The target is an HMA (heavy-metal-associated) domain-containing protein from Carnobacterium. The site in question combines a helical surface with the loop and strand that follow it, and the binder is a 125-residue nanobody.

Target sequence: MSKVLFQIEPLECAGCAQKIANQVNTLKGIDFVKVFPQLGKILISFDSKKLSLSKVEETILQTGHPIYSKITA

Starting nanobody: QVQLQESGGGLVQAGGSLRLSCTTSGFTEGIIAMSWFRQAPGEEREFVGAINIALGRPYYADSVKGRFTISRDNAKNTFYLQMNSLKTEDTAVYYCAAIKRQSGSSSSSPRDIYWGQGTQVTVSS

Structure prediction before any mutation:
């Protein structure tokens, strides 16, 4: 499993964190998604043999949240 | 509807540089991000980088970080991809994409993504 921690803007919306997690969880190969809304962080564990980081990045952009940076494990 | 046109593709020697342009027109209201993708024959589409319109801060895929730069010209509704230190593996059709917020922004569905027609970049050894 590959892990990535994305930085986005801090989230104030009650449902924004769940919307991000729901969208990411539609992707096959996701192990888990954890959103830290007050910090603006999204932790994702995924199977890089089934799901490219590129597709994860595309999916986060589709939620309307810019990615500021990432840290890969 | 937003319309996207890429330009600036061509043939370039490995180690060289090339600048792609993406010009937006039509109904551009609600665009929240612009992005570059690429696709080589027989491969999945690959995210290259994106820029948030409000912040103007670009974000890059690891495969191009440090070599490619995304920028914009606010006066011309134009986004650029400056590609330096090109490698043969960068050979692909490059697409510009616009991400627009849907009306009623609370939807859990993906945003609308609008794609350009693509411009070919060929890097020879």
């Amino acid at each position: 499993m590959s892990k990535v921690l994305f930085q986005i803007e801090p989230l104030e919306c009650a449902g924004c964190a769940q919307k991000i997690a729901n969208q990411v969880n539609t992707l096959k190969g996701i192990d888990f998604v954890k959103v830290f809304p007050q910090l603006g962080k999204i932790l994702i564990s995924f199977d890089s043999k089934k799901l490219s980081l590129s597709k994860v990045e595309e999916t986060i952009l589709q939620t309307g949240h810019p990615i500021y940076s990432k840290i890969t494990a | 509807q937003v319309q996207l046109q890429e330009s600036g593709g061509g043939l370039v020697q490995a180690g060289g540089s090339l600048r792609l342009s993406c010009t937006t027109s039509g109904f551009t209201e609600g665009i929240i991000a612009m992005s570059w993708f690429r696709q080589a024959p027989g491969e999945e589409r690959e995210f290259v980088g994106a820029i948030n319109i409000a912040l103007g801060r670009p974000y890059y895929a690891d495969s191009v970080k440090g070599r490619f730069t995304i920028s914009r010209d606010n006066a011309k509704n134009t986004f650029y991809l400056q590609m330096n230190s090109l490698k043969t593996e960068d050979t692909a059709v490059y697409y510009c994409a616009a991400i627009k917020r849907q009306s009623g922004s609370s939807s859990s569905s993906p945003r609308d993504i609008y794609w350009g027609q693509g411009t070919q970049v060929t890097v020879s050894s």

Every structure and binding verdict here comes from computation, with no experiment behind it. Residues are numbered sequentially along each chain, without an antibody numbering scheme. Each design changes the baseline, meaning the best nanobody so far, and CDR1, CDR2 and CDR3 are its variable loops.

## Design 1: I31L+I99V

Status of I31L+I99V: predicted affinity improves over the starting baseline. In CDR3, I99 rests against target L61, and the smaller valine keeps that hydrophobic contact. Position 31, in CDR1, has no lasting contact with the target as either isoleucine or leucine. Valine may fit more comfortably beside L61, but the changes arrive together, so neither can claim the credit. Both carry forward.

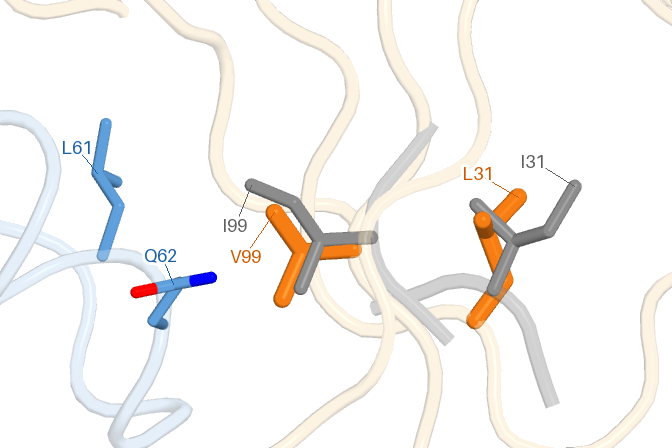
I31L+I99V with target L61 and Q62, showing old side chains in gray, new ones in orange and target residues in blue. Throughout, dashed lines are the polar contacts of just the one model drawn; only those that persist from model to model count as bonds in the text.

## Design 2: N52F+Y59D

Following N52F+Y59D, the target is expected to be bound far more weakly than by the baseline. In CDR2, Y59 hydrogen-bonds to target E57 and K70 and also lies against I67 and S69, while the binder's N52 only grazes target P66 and Y68. The variant cannot be placed reliably on the target. A short, negative aspartate near E57 is a plausible problem, though so is the bulk of phenylalanine. Neither change is kept.

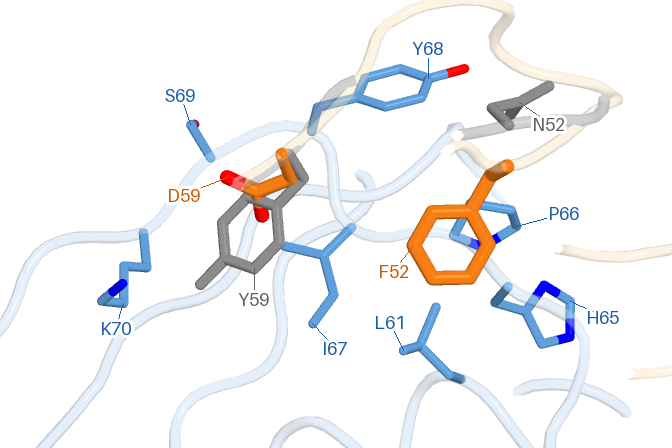
N52F+Y59D laid onto the baseline's pose, with target L61 and the stretch from H65 to K70.

## Design 3: P110E

Think of P110E as a neutral change for predicted binding on this baseline. It replaces a rigid CDR3 proline with a flexible, negatively charged glutamate, and neither holds a contact with the target. The baseline stays as it is.

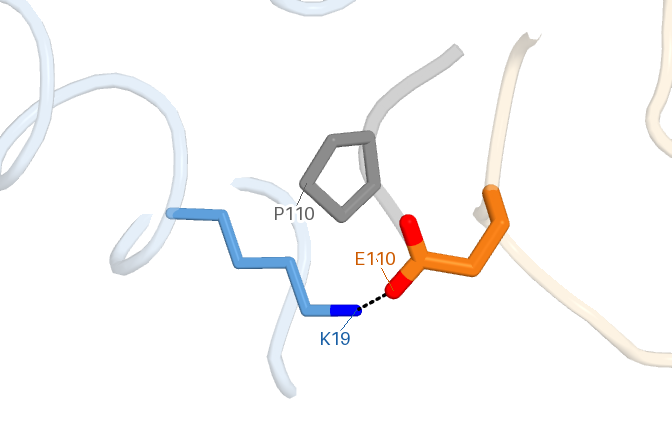
P110E near target K19, with the old binder laid onto the new pose.

## Design 4: I32H

The binder carrying I32H is predicted to fall far short of the baseline. I32, in CDR1, sits against target G64 and P66, a piece of loop that offers a nonpolar side chain somewhere to rest. With histidine, no dependable binding arrangement emerges. Its flat, polar ring probably suits that surface poorly, and isoleucine stays.

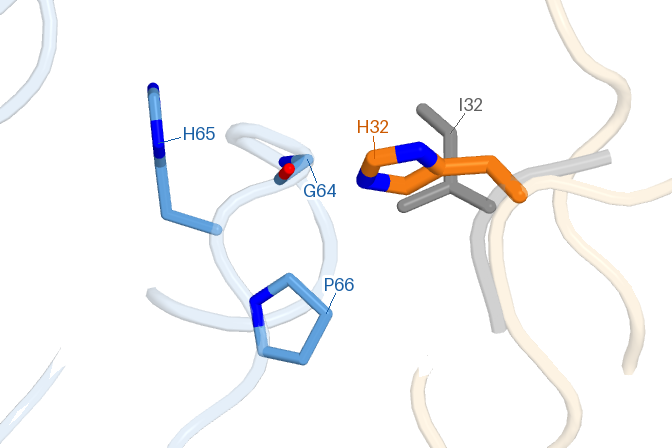
I32H laid onto the baseline's pose, beside target G64, H65 and P66.

## Design 5: R111T

Status of R111T: computed affinity holds at about the baseline's level. In CDR3, R111 leans on target T63 and G64, whereas threonine makes a hydrogen bond to the backbone of target Q62. The new bond may offset the lost packing at this end of the helix. With no net gain, the change is not adopted.

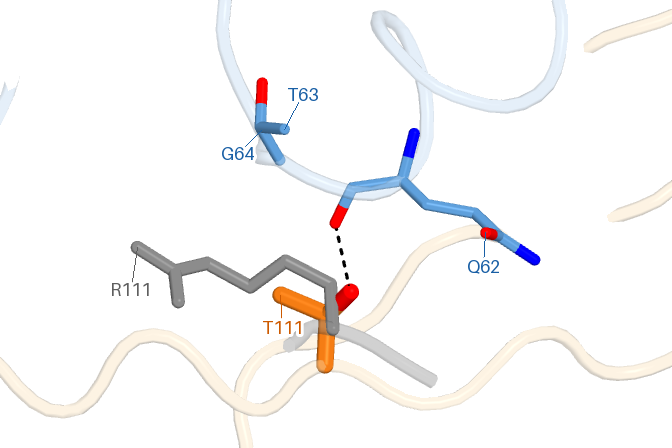
R111T with target Q62, T63 and G64.

## Design 6: N52Y+Y59R

Following N52Y+Y59R, modelled binding is far worse than the baseline's, and the nanobody's position on the target becomes uncertain. Arginine might seem a good partner for target E57, but Y59 also contacts the positively charged target K70. Meanwhile, tyrosine at 52 adds a large ring near target P66 and Y68. Either change could be responsible, and both are dropped.

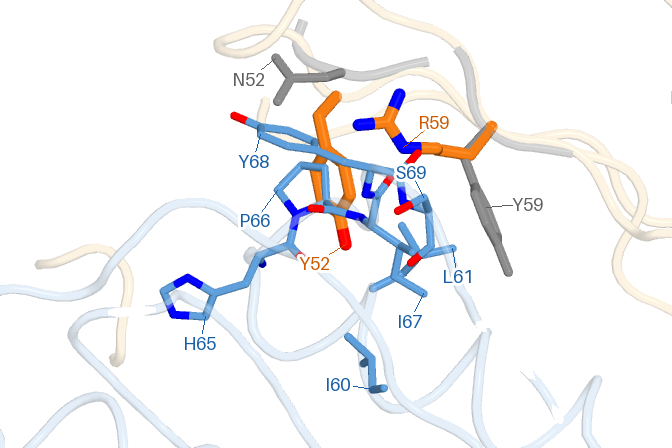
N52Y+Y59R laid onto the baseline's pose, with target I60, L61 and H65 through S69.

## Design 7: D112H

Think of D112H as an upgrade to predicted binding. Neither aspartate nor histidine at this CDR3 position touches the target consistently, so direct contacts do not explain the gain. Removing a negative charge could alter the loop's preferred shape or its electrostatics. H112 joins the baseline.

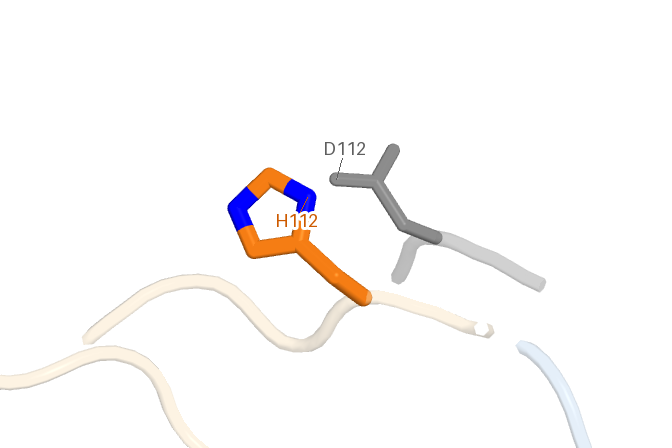
D112H, with no target residue close enough to be drawn.

## Design 8: N52S+Y59F

The binder carrying N52S+Y59F is predicted to underperform the baseline by a wide margin. Both changes look mild: serine shortens N52, which now rests on target P66, and phenylalanine keeps the ring of Y59. Yet no convincing complex results. Losing the tyrosine hydroxyl may matter, given Y59's hydrogen bonds to target E57 and K70, but its effect cannot be separated from that of N52S. The pair is set aside.

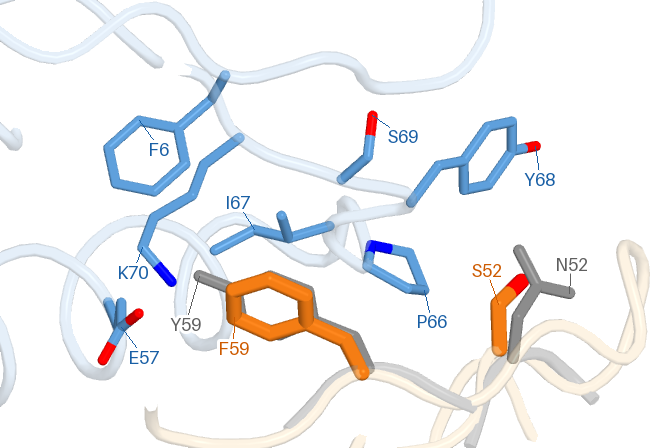
N52S+Y59F laid onto the baseline's pose, with target F6, E57 and P66 through K70.

## Design 9: P110E

Status of P110E, now tried with H112 in place: predicted affinity improves over the baseline. Position 110 still makes no lasting target contact, before or after. Elsewhere, the binder's R45 no longer sits close to target K55, which may ease repulsion between their positive charges. E110 carries forward, and its neutral result in design 3 shows that a change's value can depend on its neighbors.

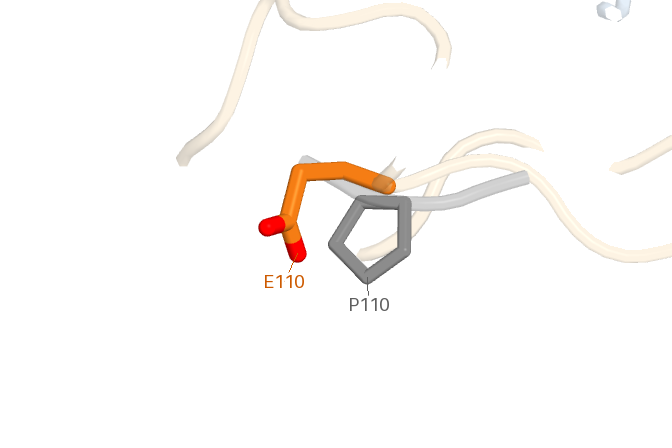
P110E, with no target residue near enough to appear.

## Design 10: Y59W

Following Y59W, the target is expected to be held far less tightly than by the baseline. Tyrosine hydrogen-bonds to target E57 and nestles against I67, S69 and K70. Tryptophan instead meets target Q7, P10 and Y68, and the nanobody shifts. Its R111 picks up target H65, but its framework residue F47 loses both packing and a backbone hydrogen bond with target S54, and its R57 leaves target Y68. The larger ring apparently does not fit tyrosine's place, so Y59 stays.

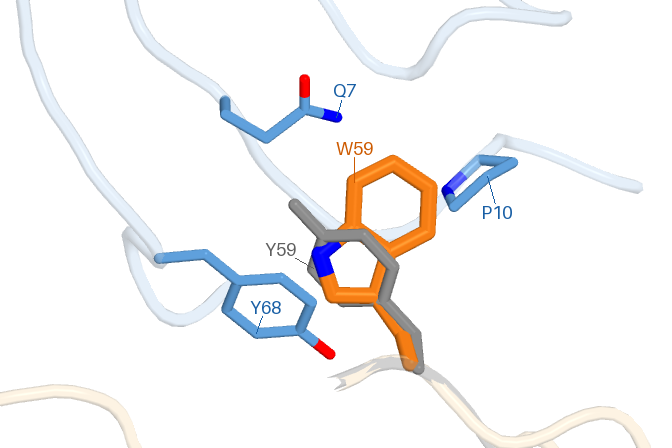
Y59W with target Q7, P10 and Y68, the old binder laid onto the new pose.

## Design 11: R111H

Think of R111H as a large downgrade to predicted binding. In this baseline, R111 rests on target G64 and hydrogen-bonds to its backbone. Histidine does the same with target Q62, T63 and G64, so the contacts look richer and do not account for the loss. R111 is retained.

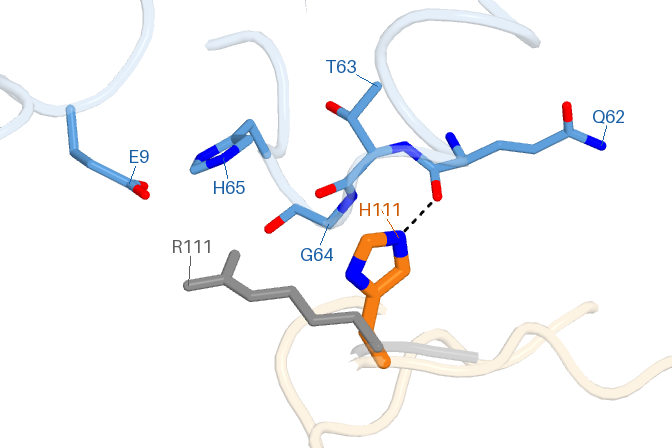
R111H with target E9 and Q62 through H65.

## Design 12: R111Y

The binder carrying R111Y trails the baseline badly in computed binding. Tyrosine lies against target T63 and G64 but lacks arginine's hydrogen bond. The effects spread: binder I32 moves from target P66 to G64, binder A33 also loses P66, and binder N52 gives up the hydrogen bond it now makes to target Y68. The binder's R45 is again close to target K55. This wider disturbance may explain the drop, and the change is discarded.

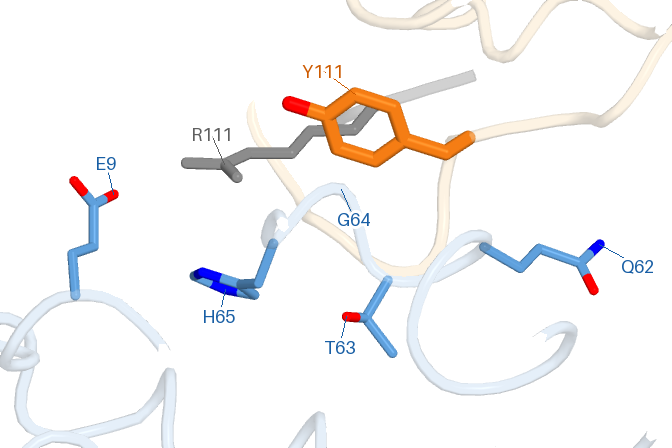
R111Y with target E9, Q62, T63, G64 and H65.

## Design 13: S108H

Status of S108H: predicted affinity stays level with the baseline. The CDR3 serine has no regular partner on the target, while the longer histidine reaches target C16. An added contact need not bring an added benefit, and the baseline keeps S108.

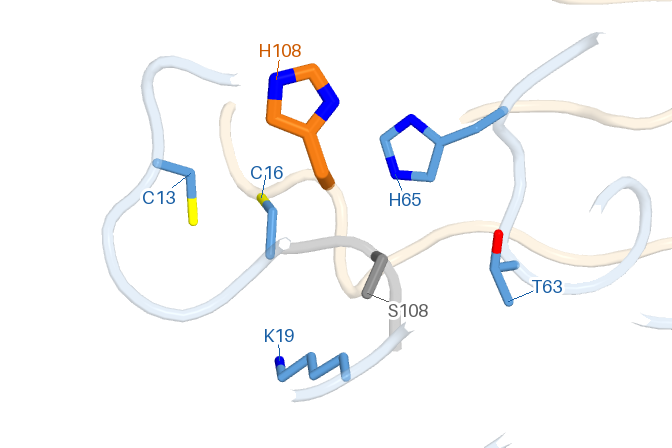
S108H with target C13, C16, K19, T63 and H65.

## Design 14: I32L

Following I32L, modelled binding is weaker than the baseline's. Isoleucine sits against target P66, whereas leucine only brushes G64 and P66. A new contact between binder I113 and target L61 does not make up the difference. Leucine and isoleucine share their size but branch differently, so this result and I32H together suggest that the spot needs a particular nonpolar shape. I32 stays.

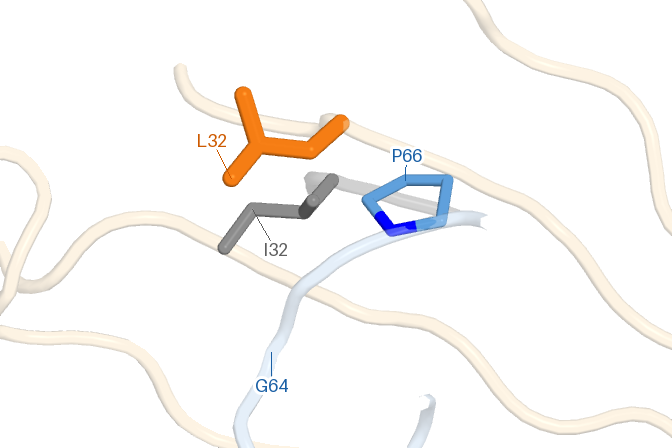
I32L beside target G64 and P66.

## Design 15: R111N

Think of R111N as a steep downgrade to expected binding. Asparagine preserves both the packing against target G64 and the hydrogen bond to its backbone, leaving the loss unexplained by contacts. Arginine's length or charge may matter once E110 and H112 flank it. That would fit the losses with histidine and tyrosine too, since threonine was tolerated only before those neighbors changed. The baseline keeps R111.

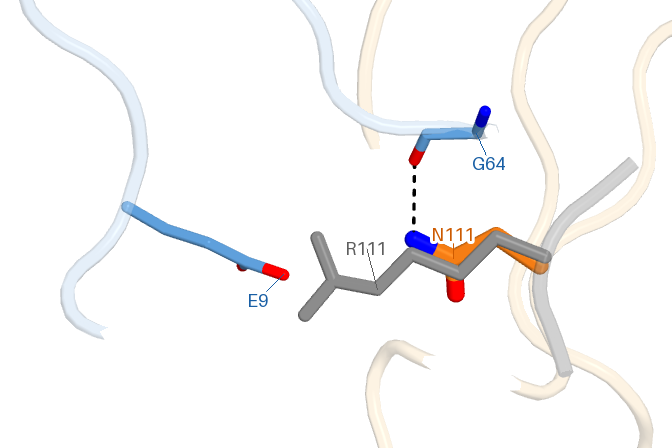
R111N with target E9 and G64, the old binder laid onto the new pose.

## Design 16: N52M

The binder carrying N52M is predicted to bind far less well than the baseline. N52 touches target Y68 and hydrogen-bonds to it, while methionine contacts P66 and Y68 without that bond. Binder V99 gains target P66, but binder R57 loses target Y68. A compact amide seems to suit this position, which is also consistent with the earlier paired changes. N52 remains.

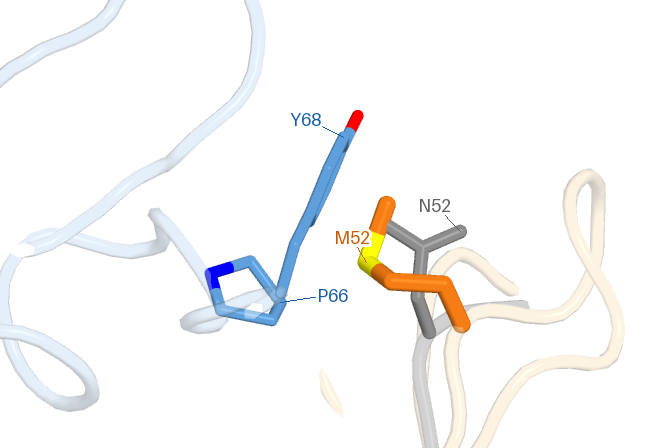
N52M with target P66 and Y68.

## Design 17: A33W

Status of A33W: predicted affinity falls far below the baseline's. A33, in CDR1, reaches target P66 despite having only a methyl side chain, and the tryptophan variant has no trustworthy placement on the target. There is probably too little room for so large a ring. Alanine stays.

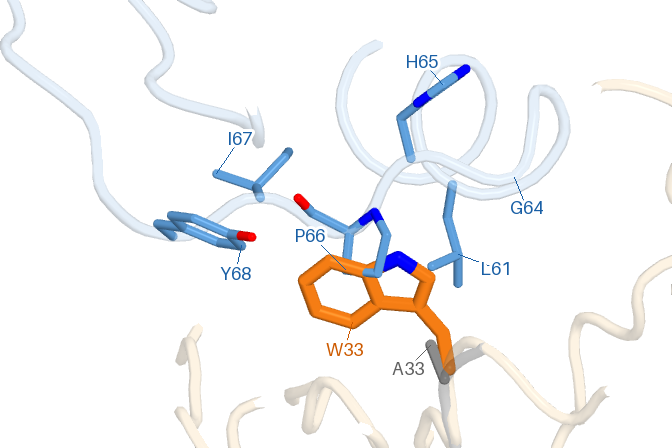
A33W laid onto the baseline's pose, with target L61 and G64 through Y68.

## What the predictions favor

The best design overall is design 9, which carries I31L+I99V+P110E+D112H and is predicted to bind far better than the start, with a confidently modelled interface.

Final nanobody: QVQLQESGGGLVQAGGSLRLSCTTSGFTEGLIAMSWFRQAPGEEREFVGAINIALGRPYYADSVKGRFTISRDNAKNTFYLQMNSLKTEDTAVYYCAAVKRQSGSSSSSERHIYWGQGTQVTVSS

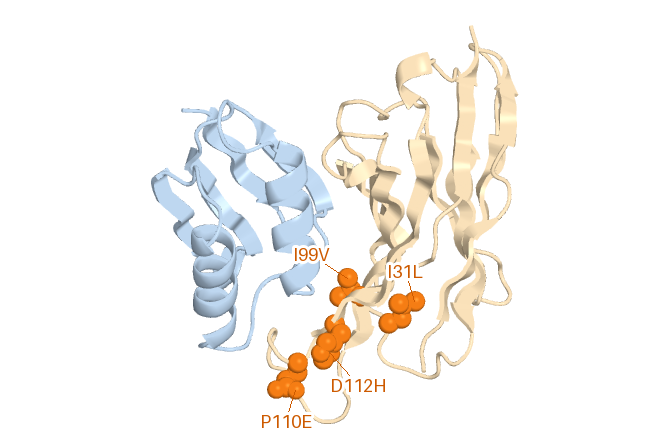
The whole final complex, with the target in pale blue, the binder in pale orange and side chains that differ from the start as orange spheres.

The predictions favor a close fit around the target's stretch from G64 to K70. In the binder, that means isoleucine at 32 and a small alanine at 33 against target P66, asparagine at 52 bonding to target Y68, and tyrosine at 59 spanning target E57, I67, S69 and K70. The framework contributes contacts that these designs do not test directly: its aromatic F37 and F47 cover the target helix, while its R45 and D62 form salt bridges with target E58 and K70.

In CDR3, the models favor a modest hydrophobic residue at 99 against target L61 and, in the final loop, arginine at 111 reaching the backbone of target G64. Histidine at 112, and then glutamate at 110, help without steady contacts of their own. The predictions argue against extra bulk at binder positions 33, 52 and 59, a different shape at 32, and replacing R111 between E110 and H112, even when the substitute appears to touch more of the target.